Antibody Fv designs against a YgjP-like metallopeptidase domain-containing protein from Oscillospiraceae

Target sequence: MLDFLEEHLPERLRPLLEKARELLPELTRKYAELMGVEYGSVKITSAQKRFGSCSGKNNICYSYILMQYPIEAIEYVVVHELAHTVHHDHSRDFYNLIAEYMPDYKQREKLLKK

Starting Fv, numbered sequentially along each chain: VH: QVQLQESGPGLVAPSQSLSITCTVSGFSLDDASFNWVRQPPGKGLEWLGMIHYYGETYYNSALKSRLSISKDNSKSQVFLKMNSLHTDDTARYYCARGKNGRIKYWGQGTTLTVSS VL: DIVLTQSPASLSASVGETVTITCRASGNFGNARAWYQQKQGKSPQLLVYSANKLGDGVPSRFSGSGSGTQYSLKINSLQPEDFGSYYCQHRLGIPRTFGGGTKLEIK

The predicted pose of the binder on its target:
């Protein structure tokens, strides 16, 4: 039995789901190792209004629509959600943490708005 | 079972270069990062740098100009090179495996003495 | 430049006592904190990671706590095998800084 997302995703979008399931777990692993943080699970969702989330137990979700964006923007979302394992807000401390690993994060964030 | 063993020259003269090899078994070099940490006699731990499993390297900023970390996946070895040695570089040098920011597996360390 | 100030530098205590070692950091690190034990002549061993999680095989008499810029390692009911040196570490950022260490001696 196919999982729910594969079963209900329009055919034209299946390559995005496949790419997301291949790329995002590995990028999360890469940046978690670099940043020295730990996370629980990584799941791919169909969310349309947000690219990623991090629960209070550090379980991370990403929307497959993220795969429509440049790699620089994708990497920013990964680092953003990993930073939530340390800071569960969008404070100055949160963005300072991101900036340590990704000084150009503001430019990358703008790529997501287009 | 993951095992790490450091080997190096033991004694080196000042101004010369150091090469220490960390031989890894029970684990692929592509599955974790590797850290180098040193400890001068009677003193604390000093982090020297790391090689990420993707091959990128990161160094202690105070020592960056003198350090080089590399690896050879086919030999299961990680290397530390340090140039322009000083007597202050006398220490026990450890290779350690990191995963998700924690350093769980440490080698026994190898002692380097820098002396005329 | 993250600085870890570890205190005390040395500590003497008797078997059965409870001791606390403190680490103060120059910035807020969340759960990216760790503690290591190093017995004389041995390699360091991971005790606590992610603020309060125990490493494999670490007795429950060890515990980590704290928030913000200050965190502590507590050792309840000290045993003879607990003497040695203890180091805090910040795992967040580069470099991955260690504290200066605490030498725990048993009276």
């Amino acid at each position: 039995m196919l999982d729910f997302l594969e079963e209900h995703l329009p055919e034209r979008l299946r390559p995005l789901l496949e790419k997301a399931r291949e790329l995002l777990p590995e990028l999360t692993r890469k940046y978690a190792e670099l940043m020295g943080v730990e996370y629980g699970s990584v799941k791919i969702t169909s969310a349309q209004k947000r690219f990623g989330s991090c629960s209070g137990k550090n379980n991370i979700c990403y929307s497959y629509i993220l795969m429509q964006y440049p790699i620089e923007a994708i990497e920013y979302v990964v680092v953003h959600e990993l930073a939530h394992t340390v800071h569960h807000d969008h404070s100055r401390d949160f963005y300072n943490l991101i900036a340590e690993y990704m000084p150009d994060y503001k430019q990358r964030e703008k790529l997501l708005k287009k | 079972q993951v095992q790490l063993q450091e080997s190096g020259p033991g004694l080196v003269a000042p101004s010369q270069s150091l090469s220490i090899t960390c031989t890894v078994s029970g684990f692929s070099l592509d599955d974790a990062s590797f850290n180098w940490v040193r400890q001068p006699p009677g003193k604390g731990l000093e982090w020297l740098g790391m090689i990420h499993y993707y091959g990128e390297t990161y160094y202690n900023s105070a020592l960056k100009s003198r350090l080089s970390i590399s690896k050879d996946n086919s030999k299961s070895q990680v290397f530390l090179k340090m140039n322009s040695l000083h007597t202050d570089d006398t220490a026990r040098y450890y290779c350690a495996r990191g995963k998700n920011g924690r350093i769980k597996y440490w080698g026994q360390g190898t002692t380097l003495t820098v002396s005329s | 430049d993250i600085v870890l100030t570890q205190s005390p530098a040395s500590l003497s205590a008797s078997v059965g006592e409870t001791v606390t070692i403190t680490c103060r950091a120059s910035g807020n690190f969340g759960n990216a904190r760790a503690w290591y034990q190093q017995k004389q002549g041995k390699s360091p061993q991971l005790l606590v990671y992610s603020a309060n999680k125990l490493g494999d095989g670490v007795p429950s008499r060890f515990s980590g706590s704290g928030s913000g810029t200050q965190y502590s390692l507590k050792i309840n009911s000290l045993q003879p095998e607990d003497f040695g040196s203890y180091y805090c570490q910040h795992r967040l950022g580069i470099p991955r800084t260690f504290g200066g260490g605490t030498k725990l001696e048993i009276k």

Every structure and every effect on binding described here was a computed prediction, so each is a plausible estimate and none is a measurement.

Design 1. The first replacement was heavy Y54F, in CDR-H2, where the tyrosine hydrogen-bonded to target Glu26 and lay against Glu26 and Lys30. Predicted affinity was much lower, and the starting Fv remained the working design. No reliable complex emerged. Phenylalanine keeps the ring and lacks only the hydroxyl, which suggested that this polar group mattered beside the charged face of the target helix.

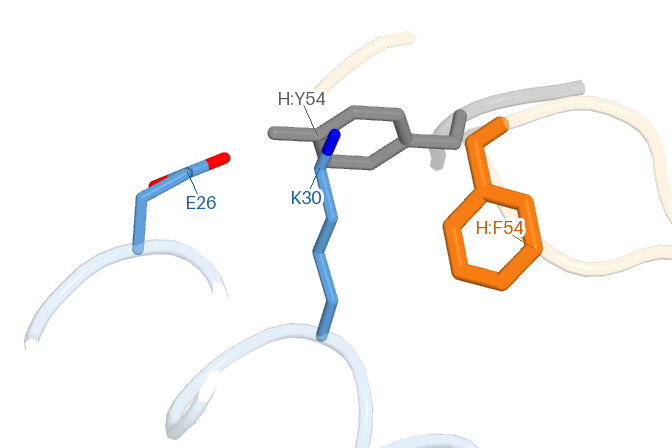
Heavy Y54F beside target Glu26 and Lys30, with the old side chain in gray, the new one in orange and target residues in blue. Each close-up shows one of several predicted models, with close polar atoms joined by dashes; the discussion ignores those that don't recur across predictions.

Design 2. Light N31W, in CDR-L1, replaced an asparagine that only grazed target Asn58 and Thr85. The variant had lower predicted affinity and was dropped. Its placement was uncertain, but a bulky indole may have fitted poorly where a small polar group had sat.

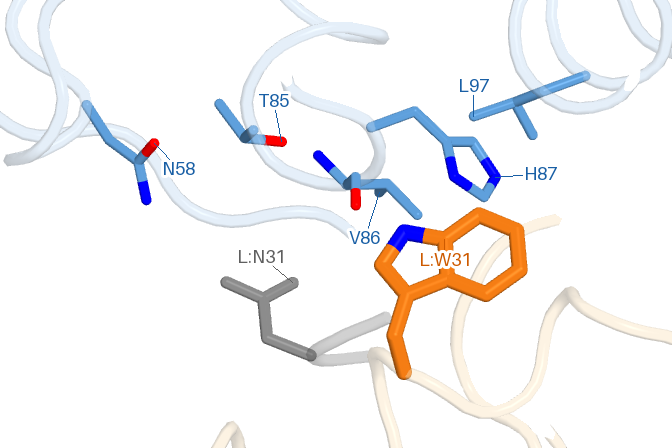
Light N31W, overlaid on the earlier pose, with target Asn58, Thr85, Val86, His87 and Leu97.

Design 3. Heavy G98K added a long, positive side chain to CDR-H3, at a glycine in faint contact with target Glu33. Predicted affinity came out far lower, so the working design stood. With no dependable pose, the contacts offered no explanation. A nearby glutamate was evidently not enough to make lysine suitable.

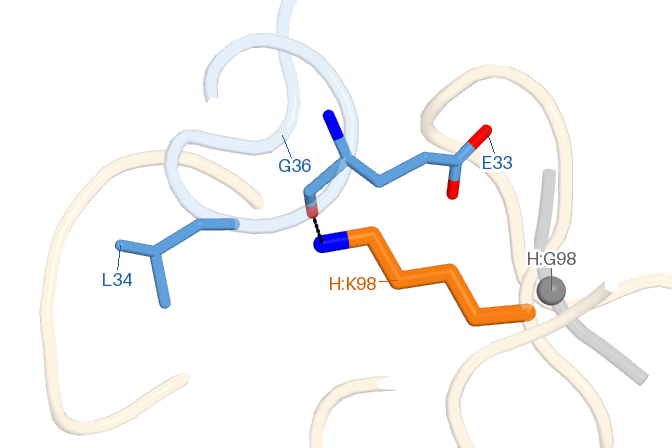
Heavy G98K with target Glu33, Leu34 and Gly36.

Design 4. Heavy Y54L and R102D were combined with light R91W and L92F. Heavy Tyr54 had contacted target Glu26 and Lys30, and heavy Arg102 had formed a salt bridge with target Glu38. In CDR-L3, light Arg91 had brushed target Met35, Gly36 and Glu38, while light Leu92 rested on target Val86 and Leu97. The set was discarded with much lower predicted affinity. No trustworthy pose was found. Turning a salt bridge into a pair of like charges was a plausible cause, although any of the replacements could have contributed.

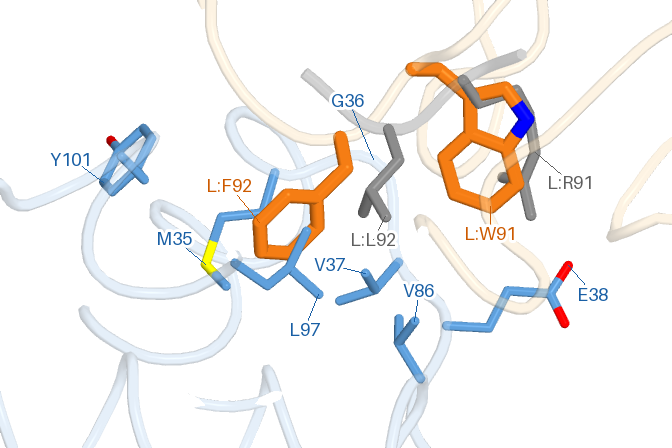
Light L92F and R91W with target Met35 to Glu38, Val86, Leu97 and Tyr101.

Design 5. Heavy N100I changed a CDR-H3 residue that touched target Glu38 and hydrogen-bonded through its backbone to target Glu33. Predicted affinity was lower, and the asparagine stayed. The complex could not be modelled with confidence. A branched hydrophobic side chain may have suited these acidic neighbours poorly, or disturbed the loop's shape.

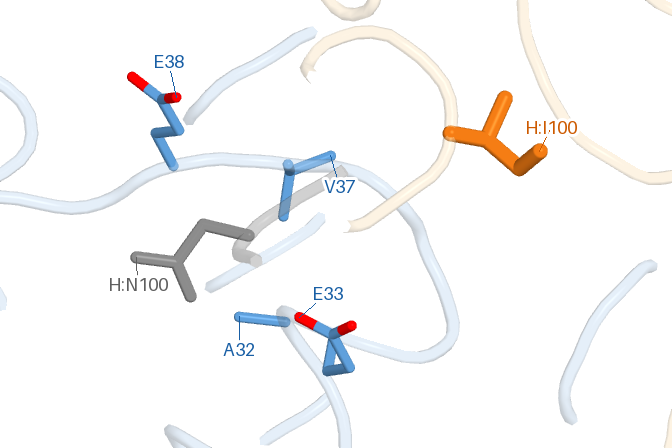
Heavy N100I, overlaid on the earlier pose, with target Ala32, Glu33, Val37 and Glu38.

Design 6. Heavy G98Q was made together with light G30V, A51T and R91K. Heavy Gly98 had been marginally in touch with target Glu33, light Gly30 with target Val86, and light Arg91 with target Met35, Gly36 and Glu38; light Ala51 had no steady contact. Predicted affinity was higher, and this became the working design.

Heavy Gln98 hydrogen-bonded to both the side chain and backbone of target Glu33. A neutral amide can donate and accept hydrogen bonds, which might explain why it fitted where lysine had fared badly. Light Lys91 lay against target Gly36 and formed a salt bridge with Glu38, while light Val30 and Thr51 added no appreciable contact. Elsewhere, the heavy Gly101 backbone bonded to target Glu33 and light Asn31 reached target Val37 and Thr85, but heavy Ser33 let go of target Glu33 and heavy Asn100 of target Glu38. The gain could not be assigned to any one replacement.

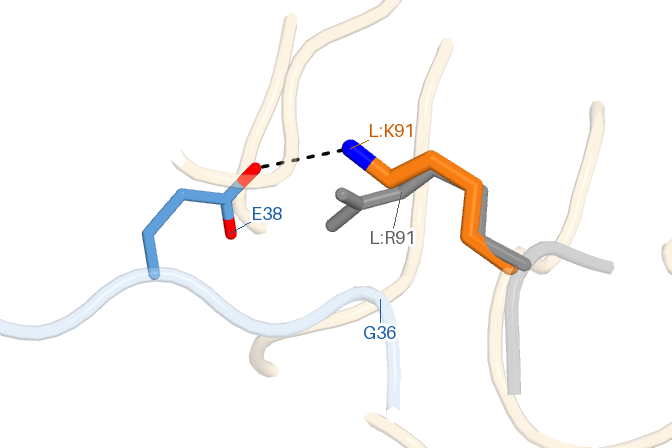
Light R91K with target Gly36 and Glu38.

Design 7. Heavy H52L and E56D both fell in CDR-H2. The histidine had hydrogen-bonded to the backbone of target Lys30 and sat against Lys30, Glu33 and Leu34, whereas the glutamate had no lasting contact. The pair gave higher predicted affinity and was carried forward.

Heavy Leu52 gave up the hydrogen bond and nestled against target Glu33 and Leu34, and heavy Asp56 stayed clear of the target. Heavy Ser33 and light Arg96 bonded to target Glu33, and light Leu92 reached target Met35, while light Asn31 lost target Val37 and Glu38. A better hydrophobic match to target Leu34 seemed the likeliest reason, though the leucine was never tested alone.

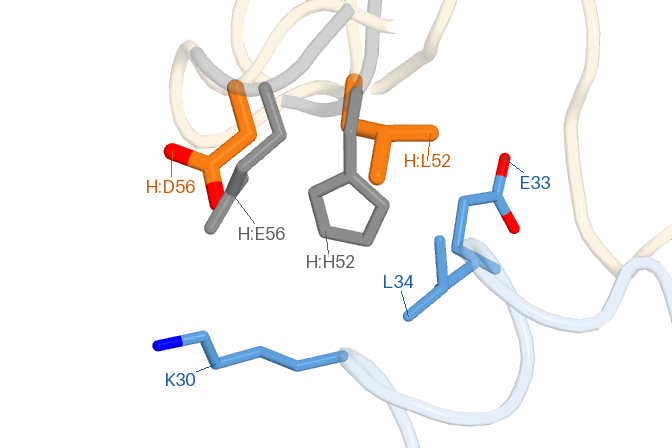
Heavy H52L and E56D with target Lys30, Glu33 and Leu34.

Design 8. Next came heavy Y53S with light F29V, Y49F and L92Y. Heavy Tyr53, in CDR-H2, had lain along target Arg29, Lys30 and Glu33, hydrogen-bonding to Glu26 and the Lys30 backbone. Light Phe29 had touched target Asn96, framework light Tyr49 had skimmed target Glu38, and light Leu92 had covered target Met35, Val37, Val86 and Leu97. Predicted affinity was far lower, and none was kept. The binding mode was unresolved, but serine could hardly have spanned the helix as tyrosine did.

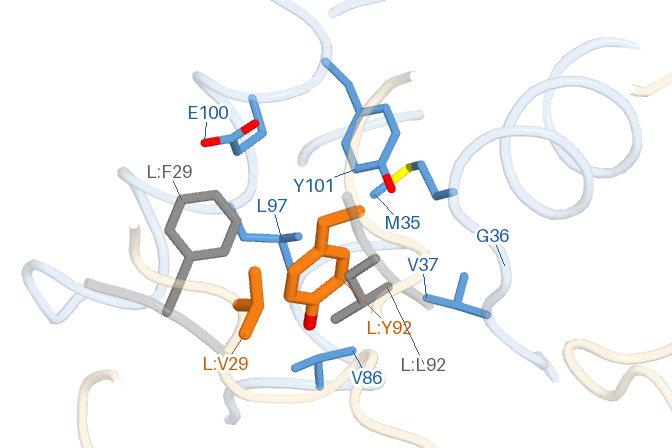
Light L92Y and F29V with target Met35 to Val37, Val86, Leu97, Glu100 and Tyr101.

Design 9. Heavy Y53R was accompanied by light N31F, Y49W and G93R. Heavy Tyr53 and light Tyr49 had the contacts just described, light Asn31 leaned on target Val86, and the light Gly93 backbone hydrogen-bonded to target Tyr101. A much lower predicted affinity left the working design in place. No convincing pose appeared. Arginine at heavy 53 may have been repelled by target Arg29 and Lys30, and the larger light-chain residues may have crowded the interface.

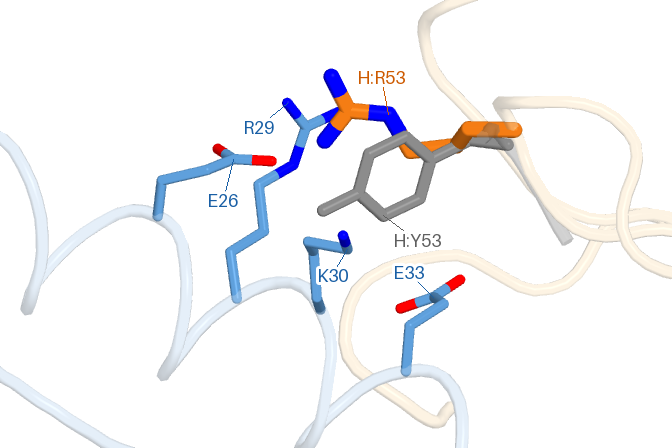
Heavy Y53R, overlaid on the earlier pose, with target Glu26, Arg29, Lys30 and Glu33.

Design 10. This design joined heavy S33Y and L52N to light F29A and L92Y. Heavy Ser33, in CDR-H1, had hydrogen-bonded to target Glu33, and heavy Leu52 had contacted target Glu33 and Leu34. Light Phe29 had met target Asn96, and light Leu92 the hydrophobic patch around target Val86. Predicted affinity was far below that of the working design, which was retained. Without a credible complex, lost hydrophobic packing and crowding by the tyrosines were only possibilities.

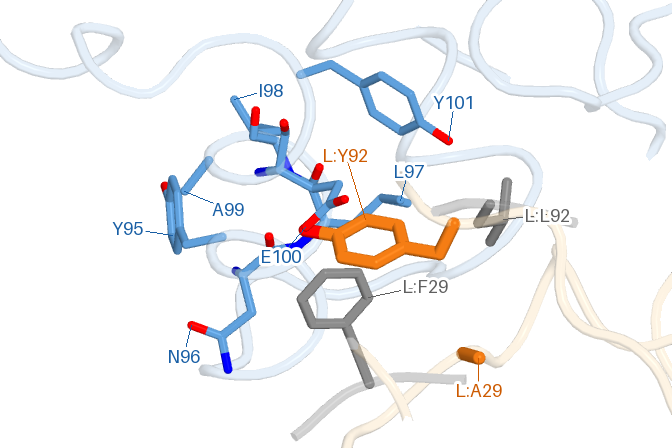
Light L92Y and F29A, overlaid on the earlier pose, with target Tyr95 to Tyr101.

Design 11. Heavy Y54F was tried again, now with light G55N in CDR-L2. By this stage heavy Tyr54 lay on target Lys30 and hydrogen-bonded to its backbone; light Gly55 had no steady partner. The pair had lower predicted affinity and was set aside. Heavy Phe54 kept the packing but lost the hydrogen bond, and light Asn55 found no stable contact. As in design 1, the missing hydroxyl was the probable cause.

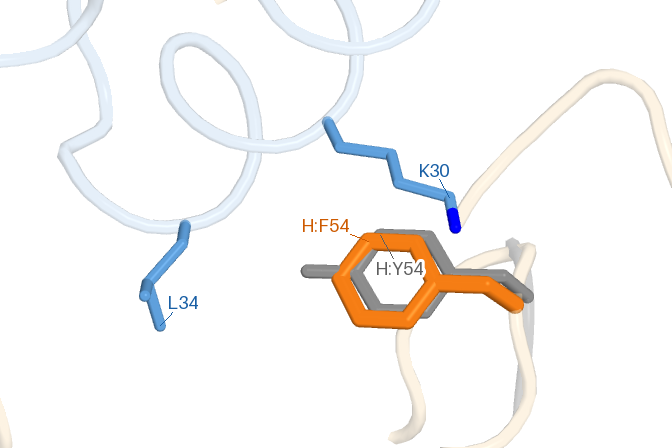
Heavy Y54F with target Lys30 and Leu34.

Design 12. Heavy Y53R and G101N were combined with light F29I and L92S. Heavy Tyr53 had spanned the target helix from Glu26 to Glu33, and heavy Gly101, in CDR-H3, had lightly touched target Glu33, Gly36 and Val37. Light Phe29 and Leu92 had the same partners as in design 8. Predicted affinity was much lower, and nothing was adopted. The pose was unreliable, and although losing heavy Tyr53 was again suspect, its effect could not be separated from the rest.

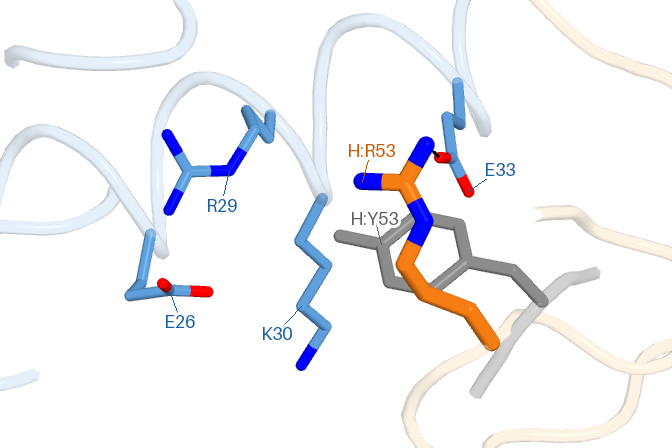
Heavy Y53R with target Glu26, Arg29, Lys30 and Glu33.

Design 13. Heavy G101S was made alone, at the glycine that skirted target Glu33, Gly36 and Val37. It gave higher predicted affinity and entered the working design. The serine hydrogen-bonded to the backbone of target Ala32 and Val37, bonded through its own backbone to Glu33, and fitted against Gly36 and Val37. Light Leu92 lost touch with target Met35. A small hydroxyl side chain apparently suited the exposed backbone where the target helix ran into a loop.

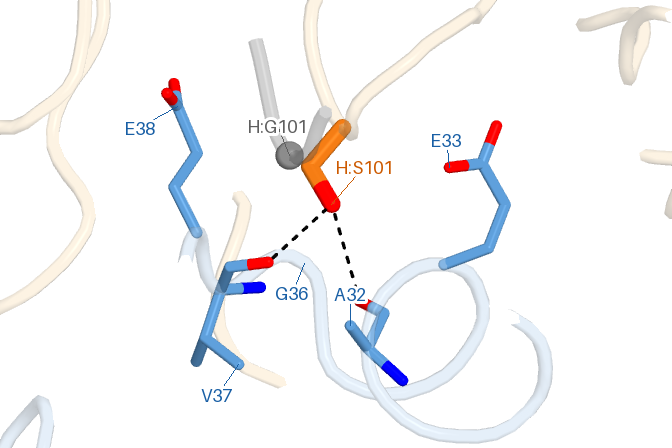
Heavy G101S with target Ala32, Glu33, Gly36, Val37 and Glu38.

Design 14. Heavy Y53F and Y54K were paired with light Y49W and L92F. Both heavy tyrosines had hydrogen-bonded to the target Lys30 backbone, and heavy Tyr53 also to target Glu26. Light Tyr49 had rested on target Glu38, and light Leu92 on target Val86 and Leu97. Predicted affinity ended up far lower, so the working design was unchanged.

Heavy Phe53 still lay along the helix, without hydrogen bonds. Salt bridges formed from heavy Lys54 to target Glu26 and from heavy Asp56 to target Lys30. Light Trp49 stayed on target Glu38, and light Phe92 added target Val37. However, target Glu38 lost its hydrogen bond to light Ser50 and its packing with heavy Arg102. The new salt bridges seemingly could not make up for these losses.

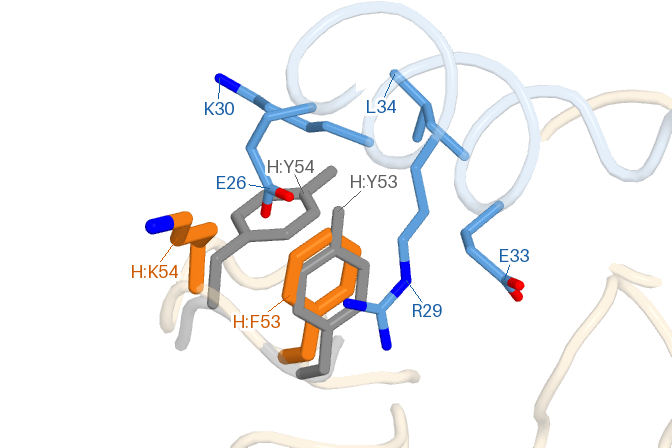
Heavy Y53F and Y54K with target Glu26, Arg29, Lys30, Glu33 and Leu34.

Design 15. Light A32N and L92S replaced a CDR-L1 alanine with no steady contact and the leucine that sat on target Val86 and Leu97. Predicted affinity was essentially unchanged, and the working design was kept. Light Asn32 hydrogen-bonded to the backbone of target Gly36, and the light Ser92 backbone to target Tyr101. These polar contacts may have offset the lost hydrophobic packing.

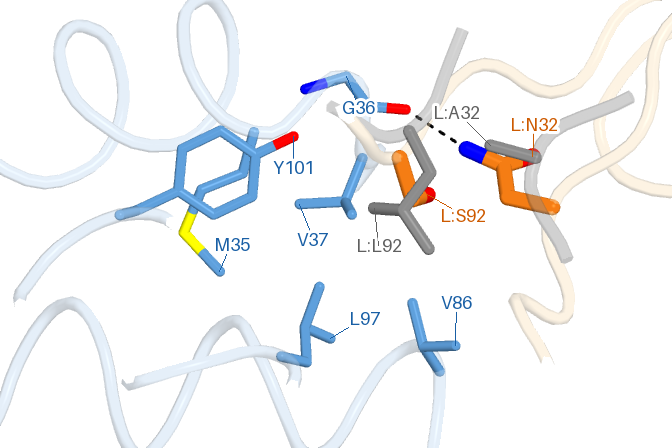
Light L92S and A32N with target Met35 to Val37, Val86, Leu97 and Tyr101.

Design 13 was the best overall, with a confidently modelled interface and much higher predicted affinity than the start. It carried heavy H52L, E56D, G98Q and G101S, and light G30V, A51T and R91K.

Final sequence: VH: QVQLQESGPGLVAPSQSLSITCTVSGFSLDDASFNWVRQPPGKGLEWLGMILYYGDTYYNSALKSRLSISKDNSKSQVFLKMNSLHTDDTARYYCARQKNSRIKYWGQGTTLTVSS VL: DIVLTQSPASLSASVGETVTITCRASGNFVNARAWYQQKQGKSPQLLVYSTNKLGDGVPSRFSGSGSGTQYSLKINSLQPEDFGSYYCQHKLGIPRTFGGGTKLEIK

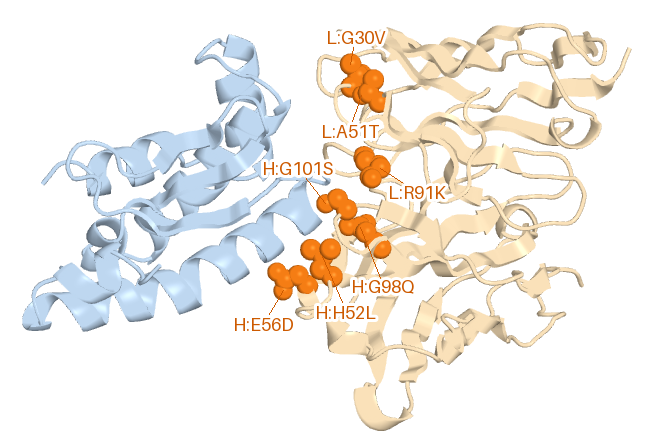
The final complex, with the target in pale blue, the Fv in pale orange and side chains that differ from the start as orange spheres.

The predictions favored a binder centred on the target helix and loop from Glu26 to Glu38. Along the helix, they preferred tyrosines at heavy 53 and 54, supplying both rings and hydroxyls, with heavy Leu52 and Tyr58 against target Leu34. Around target Glu33 and the adjoining backbone, they favored neutral polar residues: heavy Gln98, Asn100 and Ser101, the serine being the only gain isolated to one replacement. Target Glu38 paired with the positive heavy Arg102 and the hydroxyl of light Ser50, while light Arg96 held the backbone of target Glu33 and Leu34. Light Leu92 covered target Val86 and Leu97, though serine was tolerated there alongside light Asn32.

The clearest things to avoid were phenylalanine at heavy 54, lysine at heavy 98, isoleucine at heavy 100 and tryptophan at light 31. Replacing heavy Tyr53, reversing the charge at heavy 102 and putting an aromatic ring at light 92 also accompanied much lower predicted affinity, but only in combination with other replacements.